A tryptophan sits on a loop of the target, a xylose isomerase-like TIM barrel domain-containing protein from Bacillota, in a site built largely of loops. A series of nanobody variants was ranked against that site. All structures and outcomes here were computed, and none was tested by experiment.

Target sequence: MKYSLCADIMFVAVGEKGPIWPDTDGIIEAMKLAKKNGLTGIEMFGLEGRDLERIAAASRELGIEIRACVSAGAALLGNPDKTEELVSLFEQSVPKAKQIGCSNLILNAEEYARNLSSDEVIKVMEDALKRLAVIAEKEDVTILVEPVTGGFFTSSKQAFGLIEKVGSKNVKLLYDIFHFQNIEGQITETIKKNLNLIGDIHGAGAPMRAELTVGELDYAFILNTVKELGYEGNFCLEFFTFENRDMKVEASCKVLPA

Starting nanobody: EVQLVESGGGVVQPGGSLRLSCAASGFLLRVNFFYWYRQAAGIERELIASIFPDDITNYVDSVKGRFTISRDNSENTMYLQMNSLRAEDTGLYYCATKRIIGGKQEEVWGQGTLVTVSS

Backbone model:
């Protein structure tokens, strides 16, 4: 199992006019924090407005991989009026991701057609993902579909069912434990049943999206179970750290199995 | 679809109180960044209060000590308790959320609820 942290969520600050997301310097500081804690990667939300050349150089110098990033247009998956826009934005995102050594691009269906039935929305997503999968196969990248709290998906059965319908080795589910706890729970059983369809795992303390040592989830038990199942993929720390970031990251890393 | 709907506006005398509500659908309040804005006639919208994950709150000086932002995660609803109201508090009150989607900051706004403070 490989370990990373999410640079964007951990380094976001409270600003007068809204959240202040980390700039290029902040992303590099996140890589340094990952290295300090024995992690081998980071994840990023977006690439726009960031100096990709500096990020790539820092990644090589520090030995910290950019393990996933969010595609432009990531929310549009379930909106039939926006499928062409999504495909175009994904195509533009791939070379930028590759420039920083990132081969995993995240999509989530936060924007979906609420006037359609669930089956109709699933068909919209299936058709879109099959088109994106052609691009991903050609470019040797993986699409990570992430069910999020308040998005389209209300069950793991629905989400993994979609991945199976698409039937591409380049389309996997991002199993975000925090979001799935909010959606349905049953974390270790769900991971066990669907292990081969999972391309990345995210974690945060629930319900407040805090460090792994806080809240209702036993991460030592969960992560030892995931390791015993033979999961060889990535686990990403994705929680808020508004105060005491170094201590919160260090404490959470002590929960991670060897 | 993400949607925010405000309610609780009305007419109140100076020194009075009102409680505004902002009902959210399509996402969860407890992990998102929320704001109250107000707009007086002929003036740009003004941020007045915010609530962040971990119940971190912030207020502009003109409302500190009089207004309290809060949320009820079980009802997926944010509140603005307004006490010791003044004439200058008259205006249209909006709730909003700001999020990163696909590498861009996106804003979702309610339609607003009117507060009138008059003698």
């Amino acid at each position: 199992m490989k370990y990373s942290l999410c640079a964007d969520i951990m380094f976001v600050a409270v600003g007068e006019k809204g959240p202040i997301w980390p700039d290029t310097d902040g992303i590099i500081e996140a890589m340094k924090l990952a290295k300090k804690n024995g992690l081998t990667g980071i994840e990023m939300f977006g690439l726009e407005g960031r100096d990709l050349e500096r990020i790539a150089a820092a990644s090589r110098e520090l030995g910290i991989e950019i393990r996933a990033c969010v595609s432009a247009g990531a929310a549009l998956l379930g909106n039939p009026d926006k499928t062409e826009e999504l495909v175009s934005l994904f195509e533009q995102s791939v070379p930028k991701a590759k420039q920083i050594g990132c081969s995993n691009l995240i999509l989530n269906a936060e924007e979906y057609a609420r006037n359609l039935s669930s089956d109709e929305v699933i068909k919209v997503m299936e058709d879109a993902l099959k088109r994106l999968a052609v691009i991903a196969e050609k470019e040797d990248v993986t699409i990570l579909v992430e069910p999020v709290t308040g998005g389209f998906f209300t069950s793991s059965k629905q989400a993994f069912g979609l991945i199976e319908k698409v039937g591409s080795k380049n389309v996997k589910l991002l199993y975000d434990i925090f979001h799935f706890q909010n959606i349905e729970g049953q974390i270790t059983e769900t991971i066990k049943k669907n292990l081969n369809l999972i391309g990345d795992i995210h974690g945060a303390g629930a319900p407040m999206r805090a460090e792994l040592t806080v809240g209702e989830l036993d991460y030592a038990f969960i992560l030892n179970t995931v390791k015993e199942l033979g999961y060889e993929g990535n686990f990403c720390l994705e929680f808020f750290t508004f105060e005491n970031r170094d201590m919160k990251v260090e404490a959470s890393c002590k929960v991670l199995p060897a | 679809e993400v949607q925010l709907v405000e309610s609780g506006g009305g007419v109140v005398q100076p020194g009075g109180s009102l409680r505004l509500s902002c009902a959210a659908s399509g996402f969860l309040l407890r992990v998102n960044f929320f704001y109250w804005y107000r707009q007086a006639a002929g003036i740009e919208r003004e941020l007045i209060a915010s609530i962040f994950p971990d119940d971190i709150t912030n207020y502009v000086d003109s409302v500190k000590g009089r207004f309290t932002i809060s949320r009820d995660n079980s009802e997926n609803t944010m509140y603005l308790q307004m006490n010791s109201l003044r004439a200058e508090d008259t205006g249209l009150y909006y709730c909003a959320t700001k999020r990163i989607i696909g590498g861009k900051q996106e804003e979702v706004w309610g339609q607003g609820t009117l507060v009138t403070v008059s003698s």

Numbering runs sequentially along each chain, with no antibody scheme.

In round one, Gly26 to Tyr and Gln105 to Phe in the binder were predicted to strengthen binding greatly. In CDR3, Gln105 had only grazed target Pro19 and Trp21, whereas the phenyl ring packed against both, plus Val12 and Ile20, a plausible match for so nonpolar a patch. In CDR1, Tyr26 settled onto target Gly150. The backbones of binder Gly102 and Gly103 gained hydrogen bonds to target Glu110 and Trp21 respectively, though binder Arg30 lost its own. Both changes were carried forward, their shares of the gain unknown.

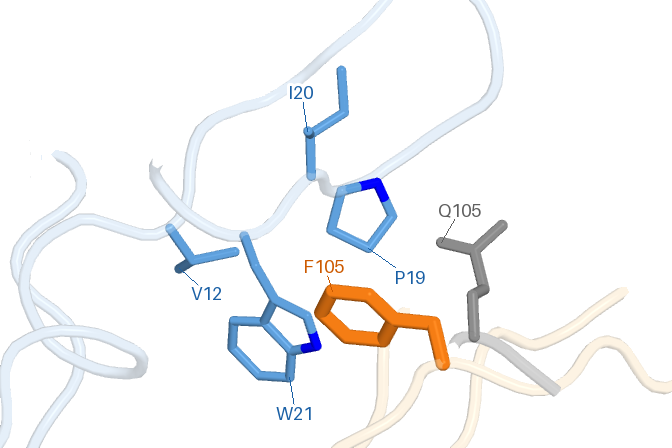
Gln105 to Phe, with the old side chain gray, the new one orange, and target Val12, Pro19, Ile20 and Trp21 blue. Dashes in these pictures mark polar contacts in a single prediction; the text counts only contacts that most of the models share.

Predicted affinity for the Tyr26 to Phe, Phe105 to Ser variant fell sharply in round two. Phe26 lost touch with target Gly150, and Ser105 traded the ring's broad packing for a hydrogen bond to target Trp21, probably poor compensation. Neither change was kept.

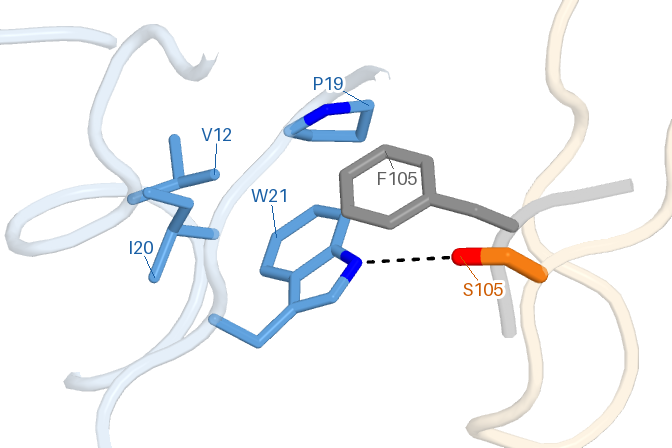
Phe105 to Ser beside target Val12, Pro19, Ile20 and Trp21.

Round three, Pro53 to Phe, gave a binder expected to be far looser than the running best. This CDR2 proline had rested against target Phe240 and Phe242. The variant could not be placed reliably, so a lack of room for the larger ring is only a guess.

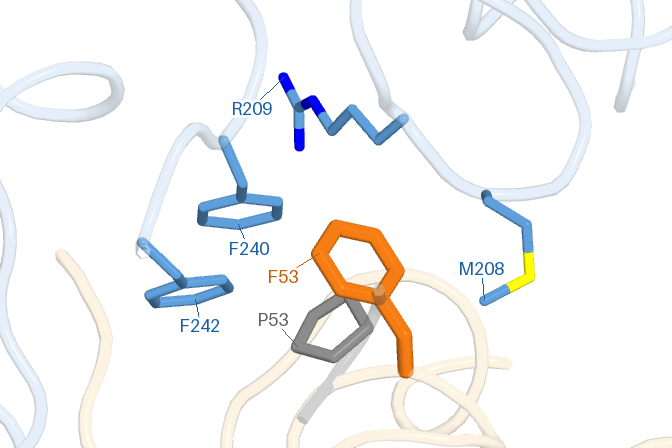
Pro53 to Phe near target Met208, Arg209, Phe240 and Phe242.

Ile100 to Leu, in round four, weakened modelled binding severely. The side chain moved from target Trp21 to Phe45, binder Gly103 lost its hydrogen bond, and binder Phe105 came off target Val12 and Ile20. With size unchanged, isoleucine's branching seems to have helped seat CDR3, and it stayed.

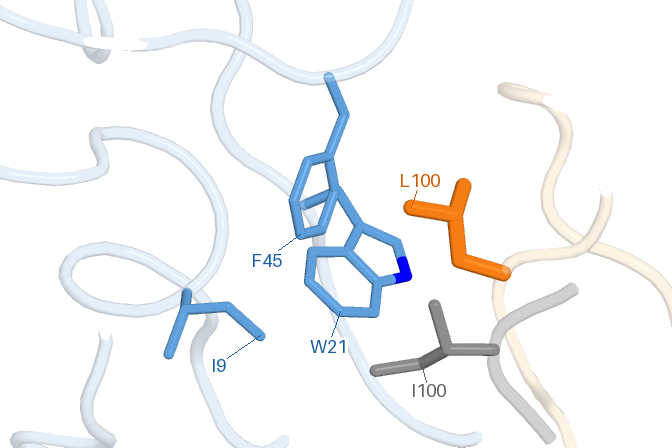
Ile100 to Leu with target Ile9, Trp21 and Phe45.

Computed affinity for Gly103 to Leu dropped steeply in round five. Leucine reached target Phe45 and Gly46, but the backbone hydrogen bond to Trp21 disappeared. Glycine, which was retained, may allow a loop shape that a bulky side chain disturbs.

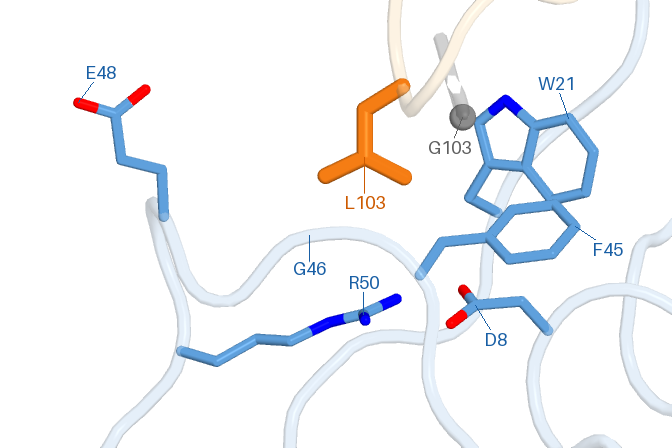
Gly103 to Leu among target Trp21, Phe45, Gly46 and Glu48.

With Asp54 to Gln in round six, the binder was predicted to be tighter than the running best. Aspartate had formed a salt bridge from CDR2 to target Lys248. Glutamine instead lay against target Met208, Ala210 and Phe242 and hydrogen-bonded to the backbone of Arg209 and Phe240, its longer reach and neutral amide apparently worth more than the charge. Binder Lys104 also gained a salt bridge to target Glu48. The change was carried forward.

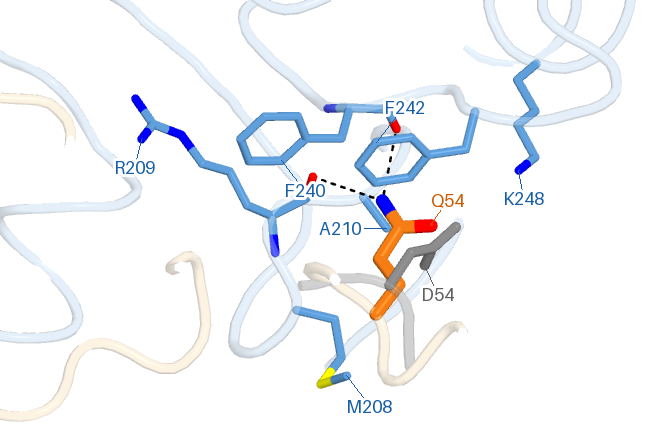
Asp54 to Gln with target Met208, Arg209, Ala210, Phe240, Phe242 and Lys248.

In round seven, Arg30 to Trp with Gln54 to Asn weakened predicted binding. Trp30 preserved arginine's packing against target Pro207 and Met208 and added a hydrogen bond to the Pro207 backbone. Asn54, a methylene shorter than glutamine, held only target Ala210 and lost the backbone bonds, making it the likelier cause. The pair was dropped.

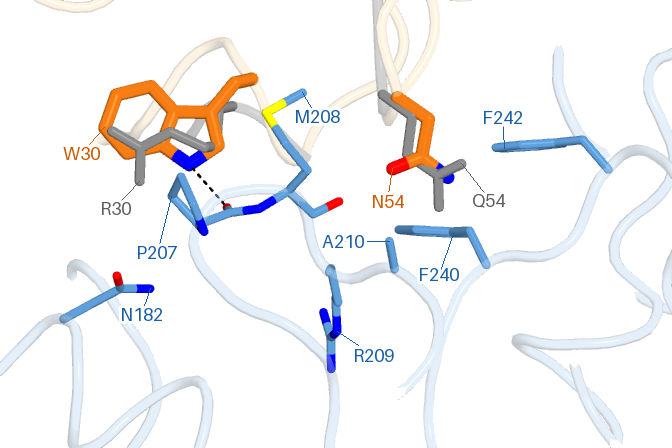
Arg30 to Trp and Gln54 to Asn near target Pro207, Met208, Arg209, Ala210 and Phe240.

Modelled affinity for Gln54 to Asn with Lys104 to Glu went down in round eight. Asn54 merely brushed target Met208 and Phe242, while the charge reversal in CDR3 removed the salt bridge to target Glu48. Either loss could account for the result, and the running best stood.

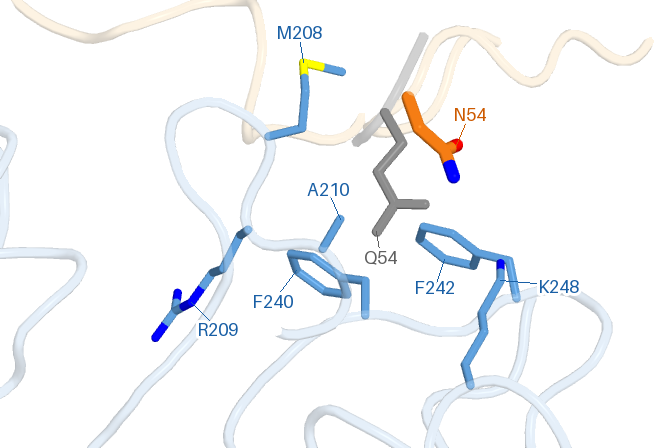
Gln54 to Asn beside target Met208, Arg209, Ala210, Phe240 and Phe242.

Round nine, Val31 to Leu with Glu107 to Asp, left the binder looser in prediction than the running best. In CDR1, Leu31 retained target Phe178 and Arg209 and added Thr149, while neither acid at binder position 107 made lasting contact. Binder Lys104 lost its salt bridge, but the contacts otherwise explain little.

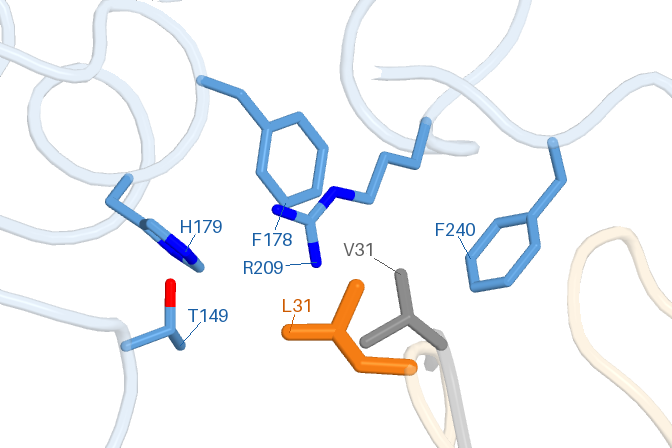
Val31 to Leu with target Thr149, Phe178 and Arg209.

Phe52 to Tyr and Gly102 to Tyr, in round ten, were computed to weaken binding greatly. Either ring at position 52 met target Val14. Tyr102 reached target Ala75 but gave up the backbone bond to Glu110, and binder Gly103 and Lys104 lost their polar contacts too, suggesting a displaced CDR3. Neither change was kept.

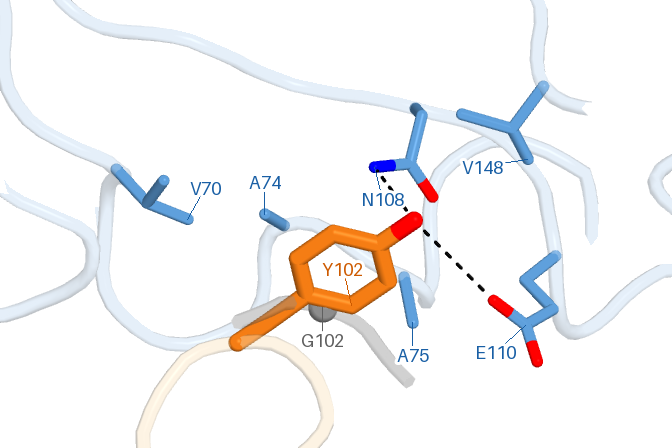
Gly102 to Tyr near target Ala74, Ala75, Asn108 and Glu110.

Predicted affinity for Phe52 to Val declined in round eleven. Valine still touched target Val14 from CDR2, yet binder Gly102 and Gly103 lost their hydrogen bonds and Lys104 its salt bridge. The cost may have been indirect, through a shift in how the nanobody sat. Phe52 remained.

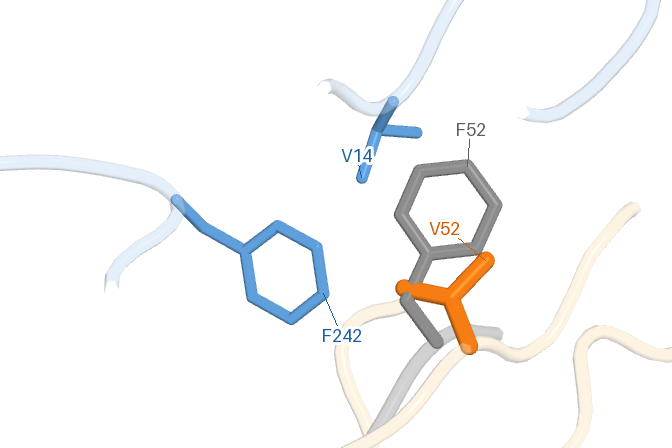
Phe52 to Val beside target Val14 and Phe242.

Round twelve combined Leu29 to His with Phe105 to Ile, for a binder expected to be looser than the running best. In CDR1, His29 scarcely reached target Thr149, where leucine had packed. Ile105 held target Trp21 but not Val12, Pro19 or Ile20, hinting that this patch needs breadth as well as hydrophobicity.

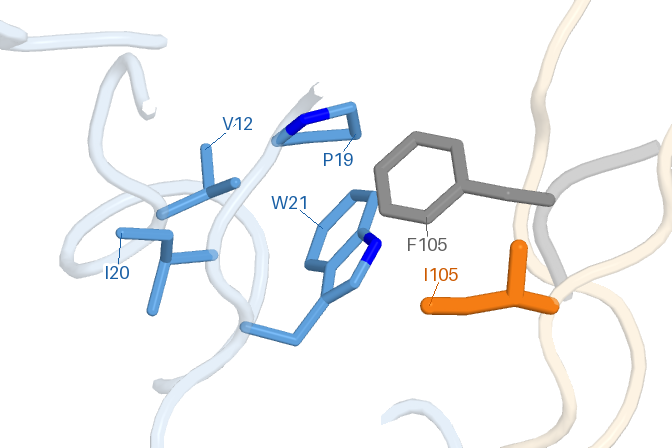
Phe105 to Ile with target Val12, Pro19, Ile20 and Trp21.

In round thirteen, Phe34 to Asn and Lys98 to Tyr strengthened modelled binding. Position 34 in CDR1 had no persistent target contact before or after. In CDR3, Tyr98 lost lysine's hydrogen bond to the target Lys17 backbone but stayed against Gly18 and Pro19, a surface that should suit a flat ring. Binder Arg30 and Tyr35 gained hydrogen bonds to the backbone of target Pro207 and Gly15 respectively, so the benefit may have been indirect. Both changes went forward, with neither individually credited.

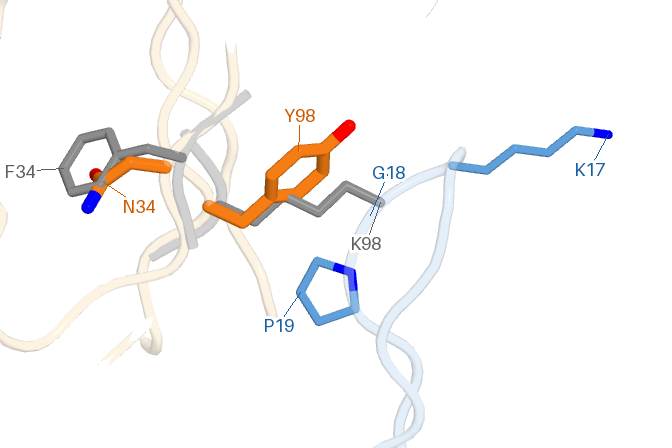
Lys98 to Tyr and Phe34 to Asn, with target Lys17, Gly18 and Pro19.

Computed affinity for Val31 to Asn with Ile101 to Tyr stayed about the same in round fourteen. In CDR3, Tyr101 kept the packing against target Glu110 and Glu111, hydrogen-bonded to the latter and reached Ala75. Asn31, however, only skimmed target Phe178, and binder Arg30 lost its hydrogen bonds. Gains and losses may have cancelled, and the pair was not adopted.

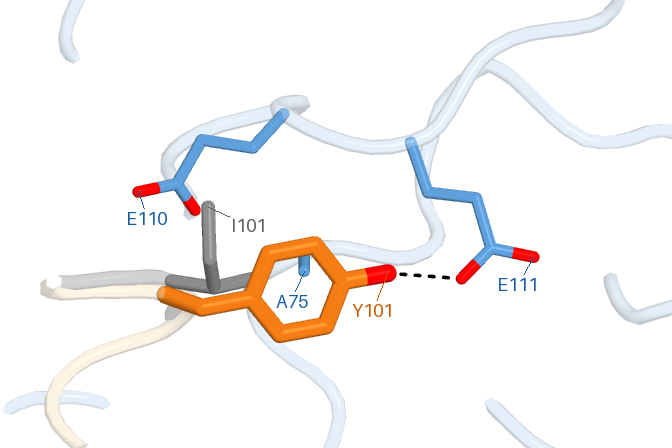
Ile101 to Tyr near target Ala75, Glu110 and Glu111.

Val31 to Leu alone, in round fifteen, was predicted to be on par with the running best, which kept its valine. Leucine maintained contact with target Phe178 and added Thr149 without evident benefit. This casts suspicion on Glu107 to Asp in round nine, although the surrounding design had since changed.

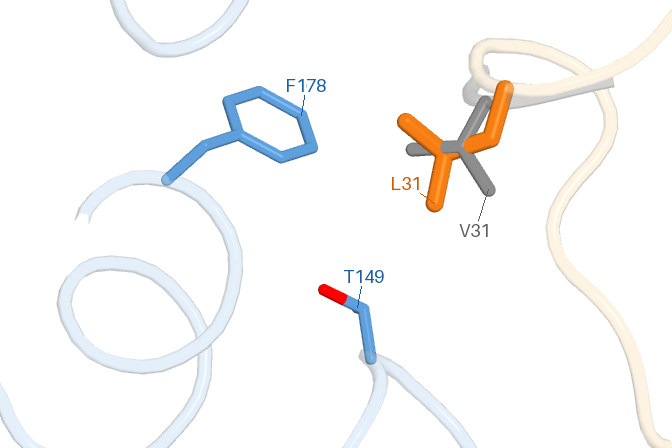
Val31 to Leu beside target Thr149 and Phe178.

In round sixteen, Tyr35 to Ser and Phe105 to Ile weakened predicted binding. From CDR1, Tyr35 had bonded to the target Gly15 backbone and covered Gly18 and Pro19, all seemingly beyond serine's reach. Ile105 retained target Pro19 and Trp21 but released Val12 and Ile20. Both changes thinned contact with the same loop, and neither was kept.

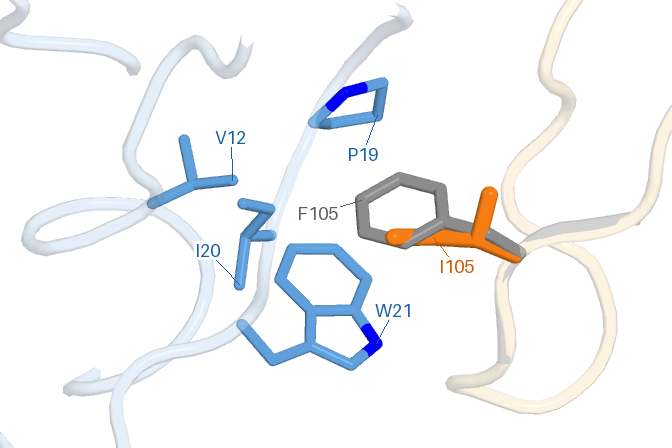
Phe105 to Ile near target Val12, Pro19, Ile20 and Trp21.

Modelled affinity for Phe33 to Ser went down in round seventeen. The CDR1 ring had spanned two target loops, touching Val12, Val14 and Pro19 on one and Phe240 and Phe242 on the other. Serine held only Pro19, presumably being too small and polar to bridge them, so Phe33 stayed.

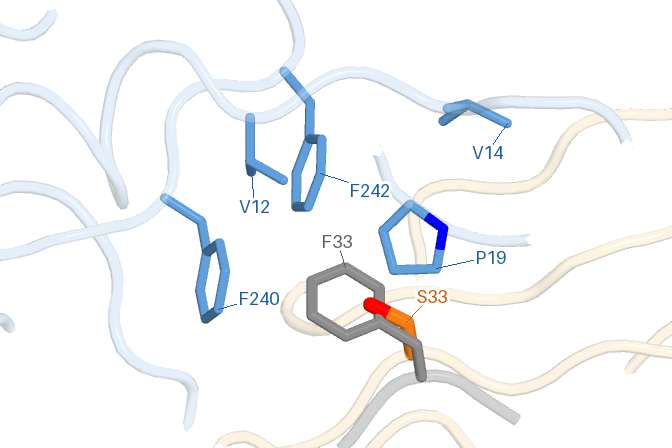
Phe33 to Ser among target Val12, Val14, Pro19, Phe240 and Phe242.

The best design overall came from round thirteen and carried Gly26 to Tyr, Phe34 to Asn, Asp54 to Gln, Lys98 to Tyr and Gln105 to Phe. It ranked far above the start, with a confidently predicted interface.

Final nanobody: EVQLVESGGGVVQPGGSLRLSCAASYFLLRVNFNYWYRQAAGIERELIASIFPQDITNYVDSVKGRFTISRDNSENTMYLQMNSLRAEDTGLYYCATYRIIGGKFEEVWGQGTLVTVSS

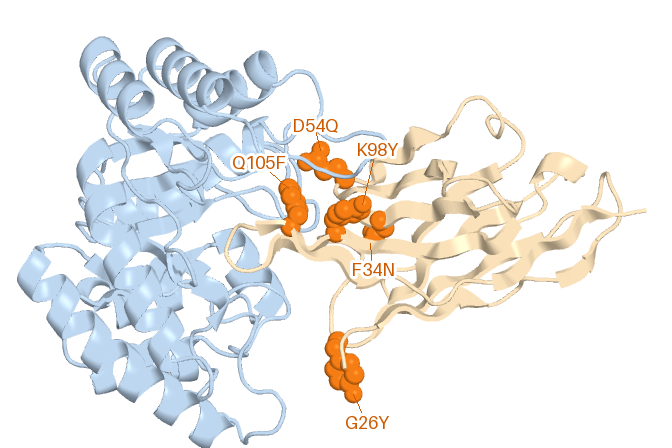
The whole final complex, with the target pale blue, the binder pale orange and side chains that differ from the start as orange spheres.

Against this target, the predictions favor aromatic cover for the loop from Val12 to Trp21. Binder Phe33 and Phe52 each outranked a smaller replacement, while support for Tyr35, Tyr98 and Phe105 comes only from paired changes. Around target Phe240 and Phe242, they favor a compact proline at binder position 53 and a glutamine at 54, long enough to hydrogen-bond to the target backbone. In CDR3 they favor Ile100 against target Trp21 and glycines at 102 and 103, whose backbones bond to target Glu110 and Trp21. Binder position 31 appears more forgiving, accepting valine or leucine against target Phe178. They argue against shrinking the interface rings, shortening Gln54, or adding bulk at binder positions 53, 102 and 103, even where a larger side chain finds new contacts.